Scientist: The target is a DUF393 domain-containing protein: MNKVYVDQNCSICSSYGEWISKQNNQLVIESHEMLSKQEYELDTLVFKTSSKNYYYSDAVIMSIASLGKFYKLIYILKIFPKKLRDYVYKVLSKNRYLFN

The starting antibody Fv, with its heavy chain (HC) and light chain (LC) each numbered sequentially, is: VH: EVQLQESGPSLVKPSQTLSLTCSVTGDSISSGFWSWIRKFPGNKLEYMGYITYNGEANYHPSLKSRISITRDTSKNQHYLQLSSVTTEDTATYYCANLELDYWGEGTLVTVSA VL: DIVLTQSPATLSVTPGDSVSLSCRASQSTGKYVHWYQQKSHESPRLLIKYDTKLESGIPSRFSGSGSGTDFTLSINSVETEDFGMYFCQQYYDGSITFGGGTKLEIK

The predicted pose of the binder on its target:
Amino acid sequence: MNKVYVDQNCSICSSYGEWISKQNNQLVIESHEMLSKQEYELDTLVFKTSSKNYYYSDAVIMSIASLGKFYKLIYILKIFPKKLRDYVYKVLSKNRYLFN
Amino acid sequence: EVQLQESGPSLVKPSQTLSLTCSVTGDSISSGFWSWIRKFPGNKLEYMGYITYNGEANYHPSLKSRISITRDTSKNQHYLQLSSVTTEDTATYYCANLELDYWGEGTLVTVSA
Amino acid sequence: DIVLTQSPATLSVTPGDSVSLSCRASQSTGKYVHWYQQKSHESPRLLIKYDTKLESGIPSRFSGSGSGTDFTLSINSVETEDFGMYFCQQYYDGSITFGGGTKLEIK
Repeated sequence: MNKVYVDQNCSICSSYGEWISKQNNQLVIESHEMLSKQEYELDTLVFKTSSKNYYYSDAVIMSIASLGKFYKLIYILKIFPKKLRDYVYKVLSKNRYLFN
Repeated sequence: EVQLQESGPSLVKPSQTLSLTCSVTGDSISSGFWSWIRKFPGNKLEYMGYITYNGEANYHPSLKSRISITRDTSKNQHYLQLSSVTTEDTATYYCANLELDYWGEGTLVTVSA
Repeated sequence: DIVLTQSPATLSVTPGDSVSLSCRASQSTGKYVHWYQQKSHESPRLLIKYDTKLESGIPSRFSGSGSGTDFTLSINSVETEDFGMYFCQQYYDGSITFGGGTKLEIK
């Protein structure tokens, strides 16, 4: 069972959780409070599957790709190096509370 | 500011269903996780369960056969139902968010013949 | 499932004493512990989050420490408004677990 862990106090994060649960009602949305200390301190979206856990930009890409069909086009973002994608992710994430 | 308020009957007869309402103001329940907790005489806290964004509920294993947590997002309320109550279900019932930093005032429910 | 064992069950002290309240998990979960105070006729109040972080509005005489399976809430120089119940809590396996509580009472 795939799980997306979100910060419910972040408006953008809550909106993402709401959106993705509408796309797949078998995707479980969990609070980031359920993460280990190590994962919680990363301060990132976390996507967990039975085989692998994903963080930062990979969590976004893989959770969207898990919806299947045309959503798998999100894999094109993997053309960019992980360091670049995660840098962009972290810059956006640092400002996420401005939209609360 | 998020505020929570419990409401429902204060007296329930054994074998009946206890039904409580939590009214939430200051935030939408459709974007959060919402919990029920109870405190027994003798000052023991028991976490009962919570409801997620997509309406799924997670329950304490000892209550799983008799508990139901549901919601009505249009009223911004979530609900607790506990069936087949006994005098051992006498407690003060609280609603809270999953982070447990916002609590309702609590409502005492007595189960008595 | 985890069990959070709080000790002592009751702690009788005189105002001005410094005390430590213990919370022990039955196994290491890799999760933070959180601490709550509940006074008579009130709802529980969050005191300390994430093992050591003092919540806004909570007096600095409260502090938290510990790791692994052993966690401690300390109160430096207990005041009369501090008497009541204290609970530890952890998230585990999609659920929430409370400790059995420690009653802090006047000697």

Nothing here is measured, and every structure and effect on binding is a model's prediction.

Would ordering LC G94T give me a better binder than I have now?

Colleague: No, a far worse one is predicted. Gly94 in CDR-L3 only grazes target Glu30 and Met34, yet with threonine the model cannot place the antibody confidently. There may be no room for a side chain, or the loop may need glycine's backbone freedom.

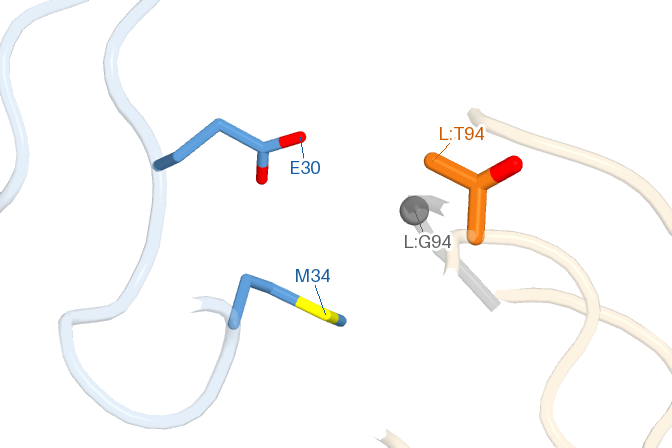
LC G94T overlaid on the earlier pose near target Glu30 and Met34, with the old residue gray, the new one orange and the target blue. Only one of the repeated predictions is pictured each time, with dashes for its possible hydrogen bonds; a bond that most other predictions lack is treated as absent in the text.

Scientist: Does LC Y32W make the binder stick better?

Colleague: No, it makes predicted binding much worse. Tyr32 in CDR-L1 lies against target Lys37, Tyr40 and Glu41 and hydrogen-bonds to that glutamate. The mutant has no reliable pose. Tryptophan is still aromatic, but it lacks the hydroxyl and may be too bulky here.

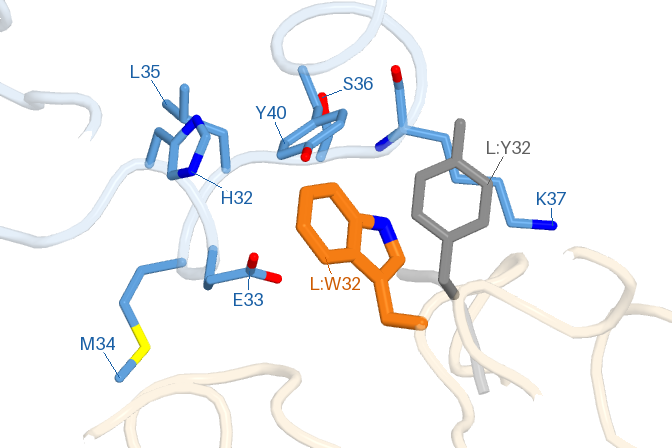
LC Y32W overlaid on the earlier pose, with target residues including Lys37 and Tyr40.

Scientist: Does HC S30N/LC D51E improve binding, or is it a liability?

Colleague: It's a serious predicted liability. HC Ser30 in CDR-H1 hydrogen-bonds to target Glu18, and LC Asp51 in CDR-L2 forms a salt bridge with target Lys37. No convincing pose remains. Both replacements keep similar chemistry but reach farther, which could upset these pairings, though I can't blame either alone.

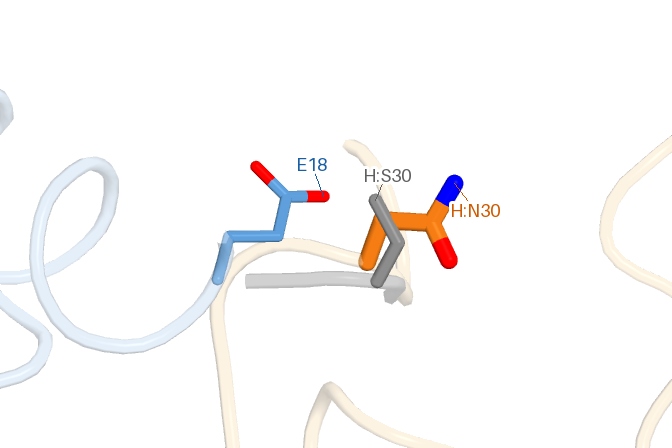
HC S30N overlaid on the earlier pose beside target Glu18.

Scientist: Does HC G32Y compromise recognition of the target?

Colleague: No, predicted recognition is essentially unaffected. Gly32 in CDR-H1 just brushes target Gln8, and tyrosine does no more. The ring seems to fit without finding anything useful to contact, so the starting design remains the current lead.

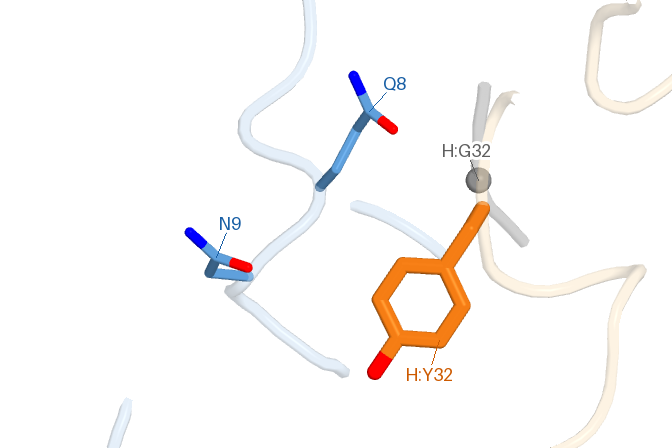
HC G32Y near target Gln8 and Asn9.

Scientist: Would LC Y91L hurt the binder's grip?

Colleague: No, modelled binding holds steady. Tyr91 in CDR-L3 rests on target Glu33 and Met34, while leucine keeps only the methionine, a natural partner for a nonpolar side chain. Elsewhere, HC Asn54 picks up target Ile29, and HC Ser30 and Tyr53 lose their hydrogen bonds to target Glu18 and Ser14. The ring looks dispensable, but the mutation isn't kept.

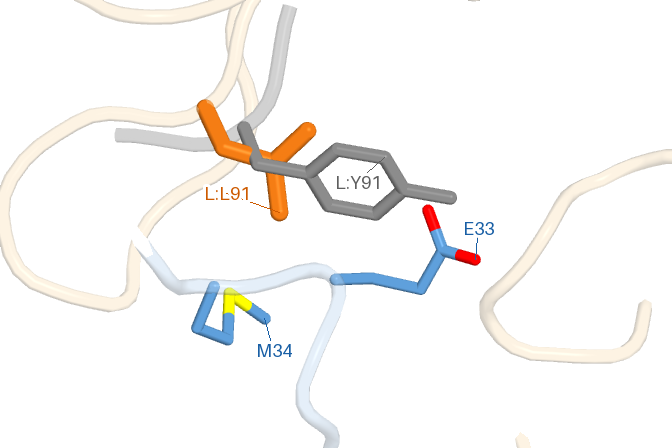
LC Y91L beside target Glu33 and Met34.

Scientist: Does HC L98F/LC Y32L do anything to binding at all?

Colleague: Yes, it is predicted to weaken it sharply. HC Leu98 in CDR-H3 sits against target Met34, and LC Tyr32 covers target Lys37, Tyr40 and Glu41. The mutant yields no trustworthy pose. Phenylalanine might crowd the first site, and leucine cannot replace the hydrogen bond to Glu41 at the second, but their effects can't be separated.

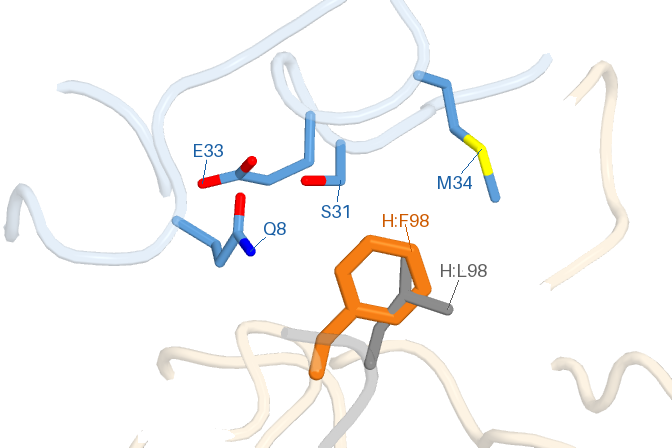
HC L98F with target Gln8, Ser31, Glu33 and Met34.

Scientist: Would HC F33N/LC Y50K give me a better binder?

Colleague: No, an equivalent one is predicted. HC Phe33 in CDR-H1 spans target Gln8, Ile29, Glu30 and Ser31, whereas asparagine contacts only Gln8, adding a hydrogen bond. LC Tyr50 in CDR-L2 touches and hydrogen-bonds to target Glu33 and Tyr40, and lysine keeps only Tyr40. HC Glu99 loses its hydrogen bond to target Asn9 but escapes the like charge of target Asp7. Gains and losses may cancel.

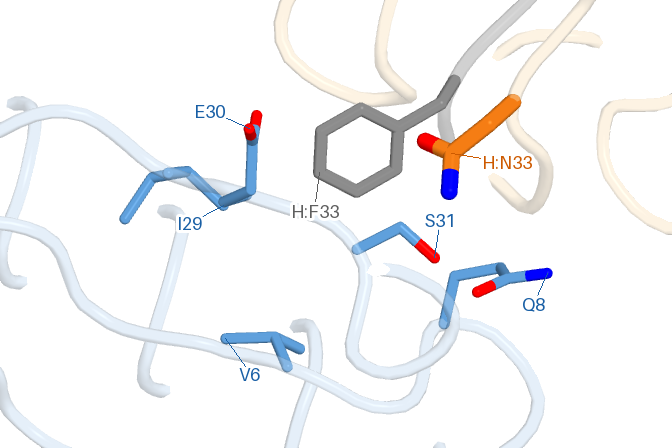
HC F33N with target Val6, Gln8, Ile29, Glu30 and Ser31.

Scientist: Does LC Y50H on its own make it stick better?

Colleague: Yes, it greatly improves predicted binding, and this becomes the current lead. Histidine keeps the hydrogen bond to target Glu33 and the packing against target Tyr40, giving up tyrosine's other contacts with them. A compact polar ring may fit better between an acid and an aromatic, although the contacts alone don't explain so large a gain.

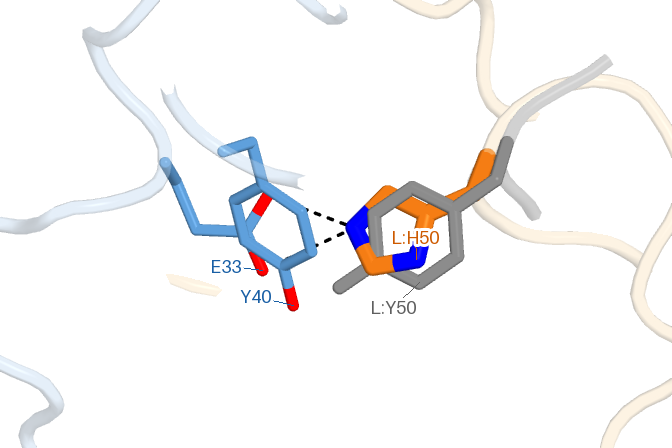
LC Y50H with target Glu33 and Tyr40.

Scientist: Is HC Y53H/N54Y an improvement or a liability?

Colleague: A liability, the model predicts. In CDR-H2, Tyr53 covers target Val6, Ser14, Gly17 and Ile29 and hydrogen-bonds to Ser14. Histidine reaches only Ser14, bonding to its backbone. At HC 54, tyrosine trades asparagine's contact with target Ser21 for Glu18. HC Phe33 also loses target Val6 and Ile29, and HC Tyr50 its hydrogen bond to target Glu30. Poorer coverage of that nonpolar patch is a plausible cost of the pair.

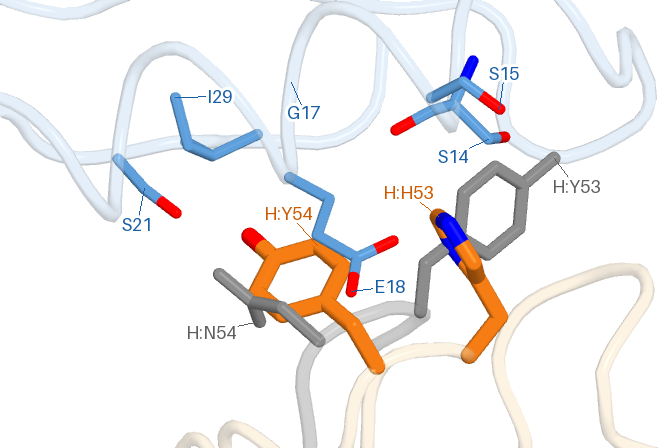
HC Y53H/N54Y, with the earlier binder overlaid on the new pose, near target Ser14, Glu18, Ser21 and Ile29.

Scientist: Does LC Y32K compromise recognition?

Colleague: Yes, predicted recognition is badly compromised. Tyrosine's contacts with target Lys37, Tyr40 and Glu41 vanish, and lysine finds no lasting partner. LC Gly30 loses its backbone hydrogen bond with target Lys37, while LC Lys31 switches from the backbone of target Met34 to those of Glu33 and Leu35. A positive charge beside target Lys37 may be unsettling the loop.

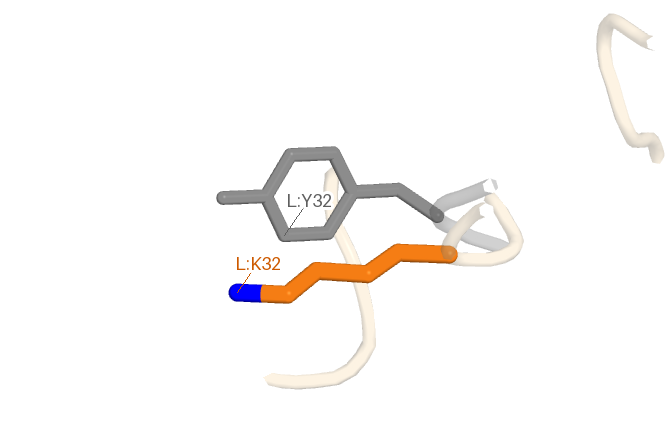
LC Y32K, with the earlier binder overlaid on the new pose and no target residue near enough to draw.

Scientist: Would HC Y53L/LC Y32P hurt the grip?

Colleague: No, binding is expected to hold steady. HC Leu53 retains packing on target Ser14 and Ile29, without the hydrogen bond, and LC Pro32 keeps only target Lys37. HC Tyr50 gains packing on target Glu30, and HC Glu99 is relieved of the like charge of target Glu33, which may compensate. So neither tyrosine is indispensable in this combination, but the current lead stands.

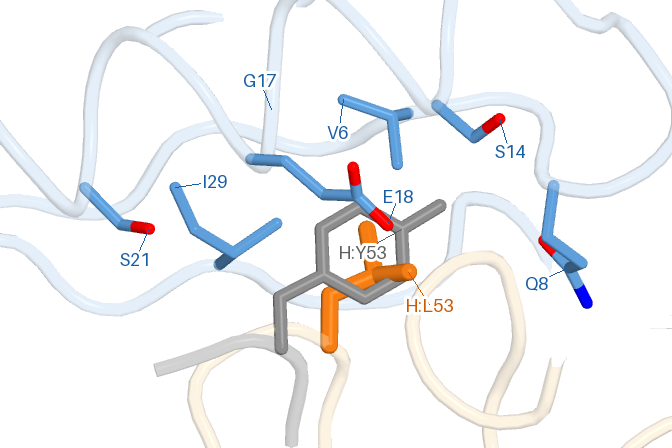
HC Y53L among target residues including Val6, Ser14, Gly17 and Ile29.

Scientist: Does LC K31N do anything to binding?

Colleague: Yes, it strengthens predicted binding and joins the current lead. Lys31 in CDR-L1 hydrogen-bonds to the backbone of target Met34 and lies along Met34, Leu35 and Ser36. Asparagine keeps just the hydrogen bond, and HC Leu98 loses target Met34 too. Fewer contacts don't explain a gain, but a short neutral amide may make that bond more cheaply than a flexible cation near target Lys37.

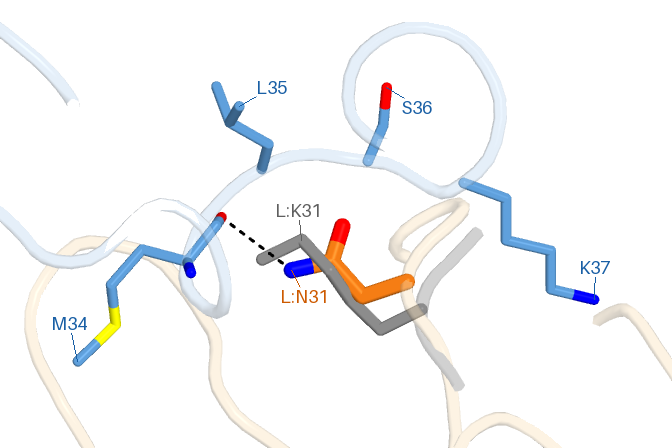
LC K31N beside target Met34, Leu35, Ser36 and Lys37.

Scientist: Would ordering HC T52Y/E56N give me a better binder?

Colleague: Yes, a better one is predicted, and both mutations enter the current lead. In CDR-H2, Thr52 hardly reaches target Ile29, whereas tyrosine packs against it. Glu56 skims target Asn25, and asparagine skims Ser21 and Asn25. HC Asn54 gains hydrogen bonds to target Ser21 and the Glu18 backbone, though HC Tyr50 loses its bond to target Glu30 and LC Ile96 leaves target Met34. Nonpolar coverage and one less negative charge could both help, and neither mutation is isolated.

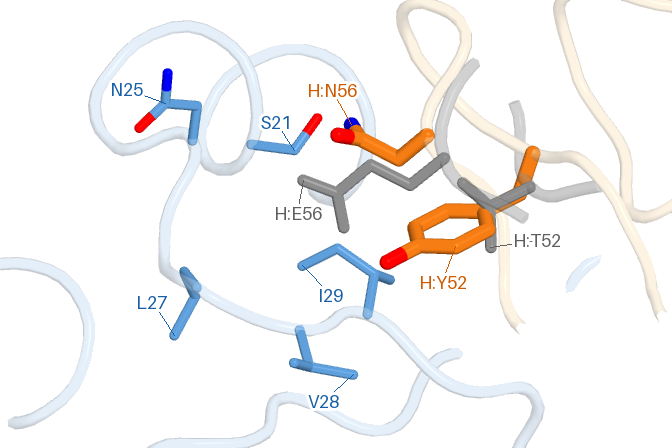
HC T52Y/E56N near target Ser21, Asn25, Leu27, Val28 and Ile29.

Scientist: Does HC L98W/LC N31S make it stick better?

Colleague: No, it makes modelled binding worse. HC Leu98 now touches target Ser31, and tryptophan adds a hydrogen bond there plus packing on target Gln8 and Met34. LC Ile96 regains Met34, but HC Phe33 loses target Val6 and Ser31, and HC Tyr50 loses Met34. LC Ser31 also lacks asparagine's bond to the Met34 backbone. The large ring may displace its neighbours, serine may be too short, or both.

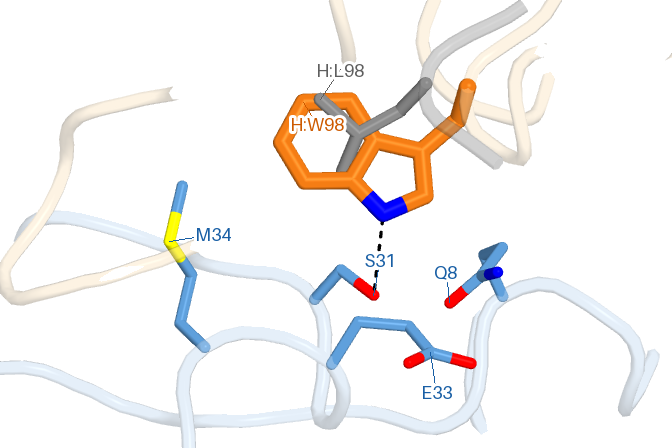
HC L98W with target Gln8, Ser31, Glu33 and Met34.

Scientist: Does HC F33S improve binding, or is it a liability?

Colleague: It's a major predicted liability. Phenylalanine covers target Val6, Gln8, Ile29, Glu30 and Ser31, while serine offers only a hydrogen bond to Gln8. HC Tyr52 and Tyr53 pick up target Glu30 and Gln8, but HC Ser31, Tyr53 and Asn54 lose hydrogen bonds to target Ser14 and Glu18. Serine probably leaves too much space unfilled. The somewhat larger asparagine is tolerated here, though only seen alongside LC Y50K in an earlier design.

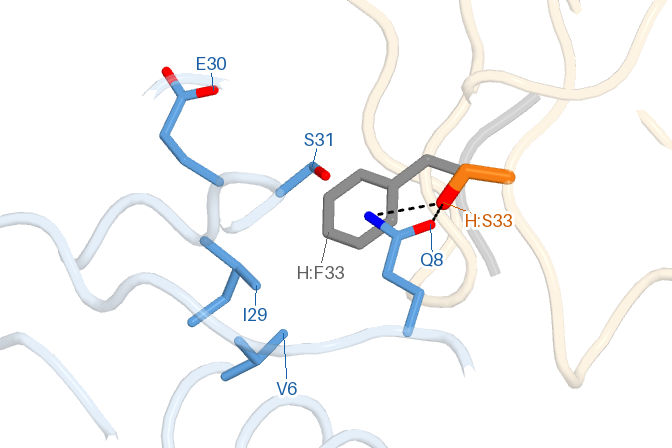
HC F33S with target Val6, Gln8, Ile29, Glu30 and Ser31.

Scientist: Does LC G94L compromise recognition?

Colleague: Yes, severely, according to the prediction. Glycine's faint contact with target Glu30 and Met34 gives way to a complex the model cannot settle on. Polar threonine and nonpolar leucine fare alike, which points to space or backbone shape as the constraint.

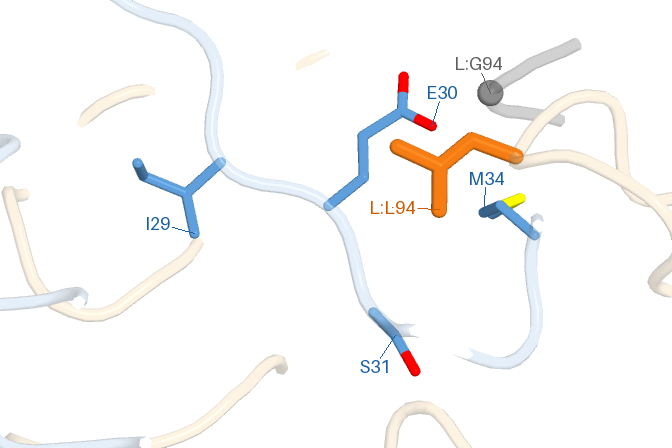
LC G94L overlaid on the earlier pose near target Ile29, Glu30, Ser31 and Met34.

Scientist: Would LC G30D/D93N hurt the grip?

Colleague: No, predicted binding stays about level, and the pair isn't kept. In CDR-L1, Asp30 preserves glycine's backbone hydrogen bond with target Lys37 and adds packing on target Ser36, while LC Tyr32 gains packing on target Glu41. In CDR-L3, aspartate and asparagine at 93 both scarcely reach target Lys3. A bond between backbones can survive a side-chain swap, which may explain the tolerance.

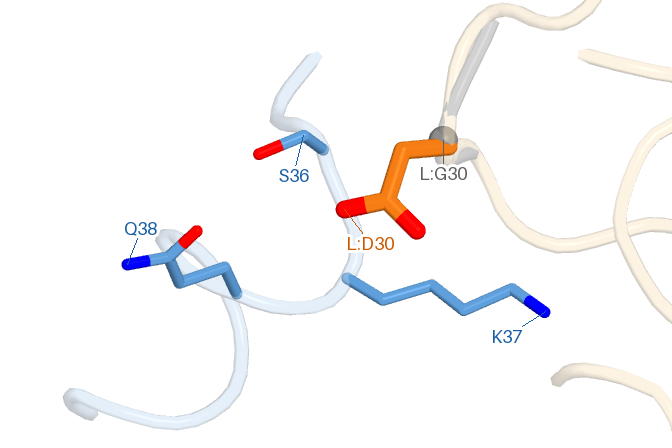
LC G30D beside target Ser36, Lys37 and Gln38.

Scientist: Does HC Y50A do anything to binding?

Colleague: Yes, it weakens it in the model. Tyr50 in CDR-H2 rests against target Met34, and alanine makes no stable contact. HC Tyr52 exchanges packing on target Ile29 for a hydrogen bond to Glu30. HC Asn54 loses its bonds to target Glu18 and Ser21, merely touching the latter, and HC Glu99 nears the like-charged target Asp7. The ring probably braces the loop as well as covering the methionine.

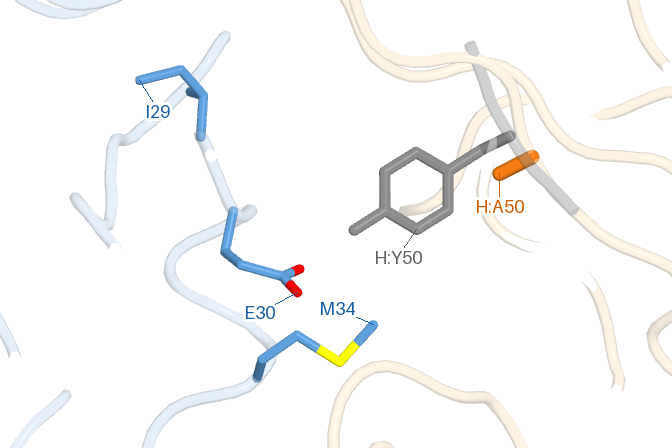
HC Y50A with target Ile29, Glu30 and Met34.

Scientist: Which design is best overall?

Colleague: The one carrying HC T52Y/E56N and LC K31N/Y50H, with a confidently modelled interface and far better predicted binding than the start. Its sequence is: VH: EVQLQESGPSLVKPSQTLSLTCSVTGDSISSGFWSWIRKFPGNKLEYMGYIYYNGNANYHPSLKSRISITRDTSKNQHYLQLSSVTTEDTATYYCANLELDYWGEGTLVTVSA VL: DIVLTQSPATLSVTPGDSVSLSCRASQSTGNYVHWYQQKSHESPRLLIKHDTKLESGIPSRFSGSGSGTDFTLSINSVETEDFGMYFCQQYYDGSITFGGGTKLEIK

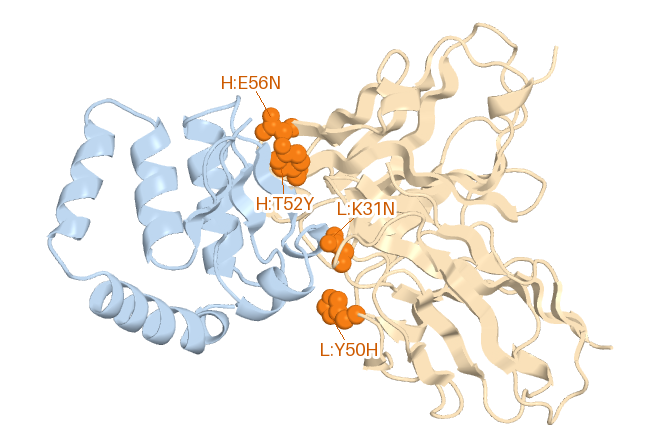
The final complex, with the target pale blue, the binder pale orange and the mutated side chains as orange spheres.

Scientist: What does this target want from a binder?

Colleague: The predictions favor broad side chains over the patch around target Val6 and Ile29, supplied by HC Phe33, Tyr52 and Tyr53, with HC Tyr50 and LC Tyr91 on target Met34. Leucine is tolerated at LC 91 and, in one pairing, at HC 53.

Around that, they favor compact polar groups: LC His50 for target Glu33, LC Asn31 for the Met34 backbone, LC Asp51 for Lys37, and HC Asn54 for Ser21 and the Glu18 backbone. LC Tyr32 suits target Lys37, Tyr40 and Glu41, and LC 30 holds Lys37 through its backbone.

They argue for keeping glycine at LC 94 and avoiding tryptophan or lysine at LC 32, serine at HC 33 and alanine at HC 50. Enlarging HC Leu98 and lengthening HC Ser30 or LC Asp51 are suspect too, though those mutations appear only in pairs.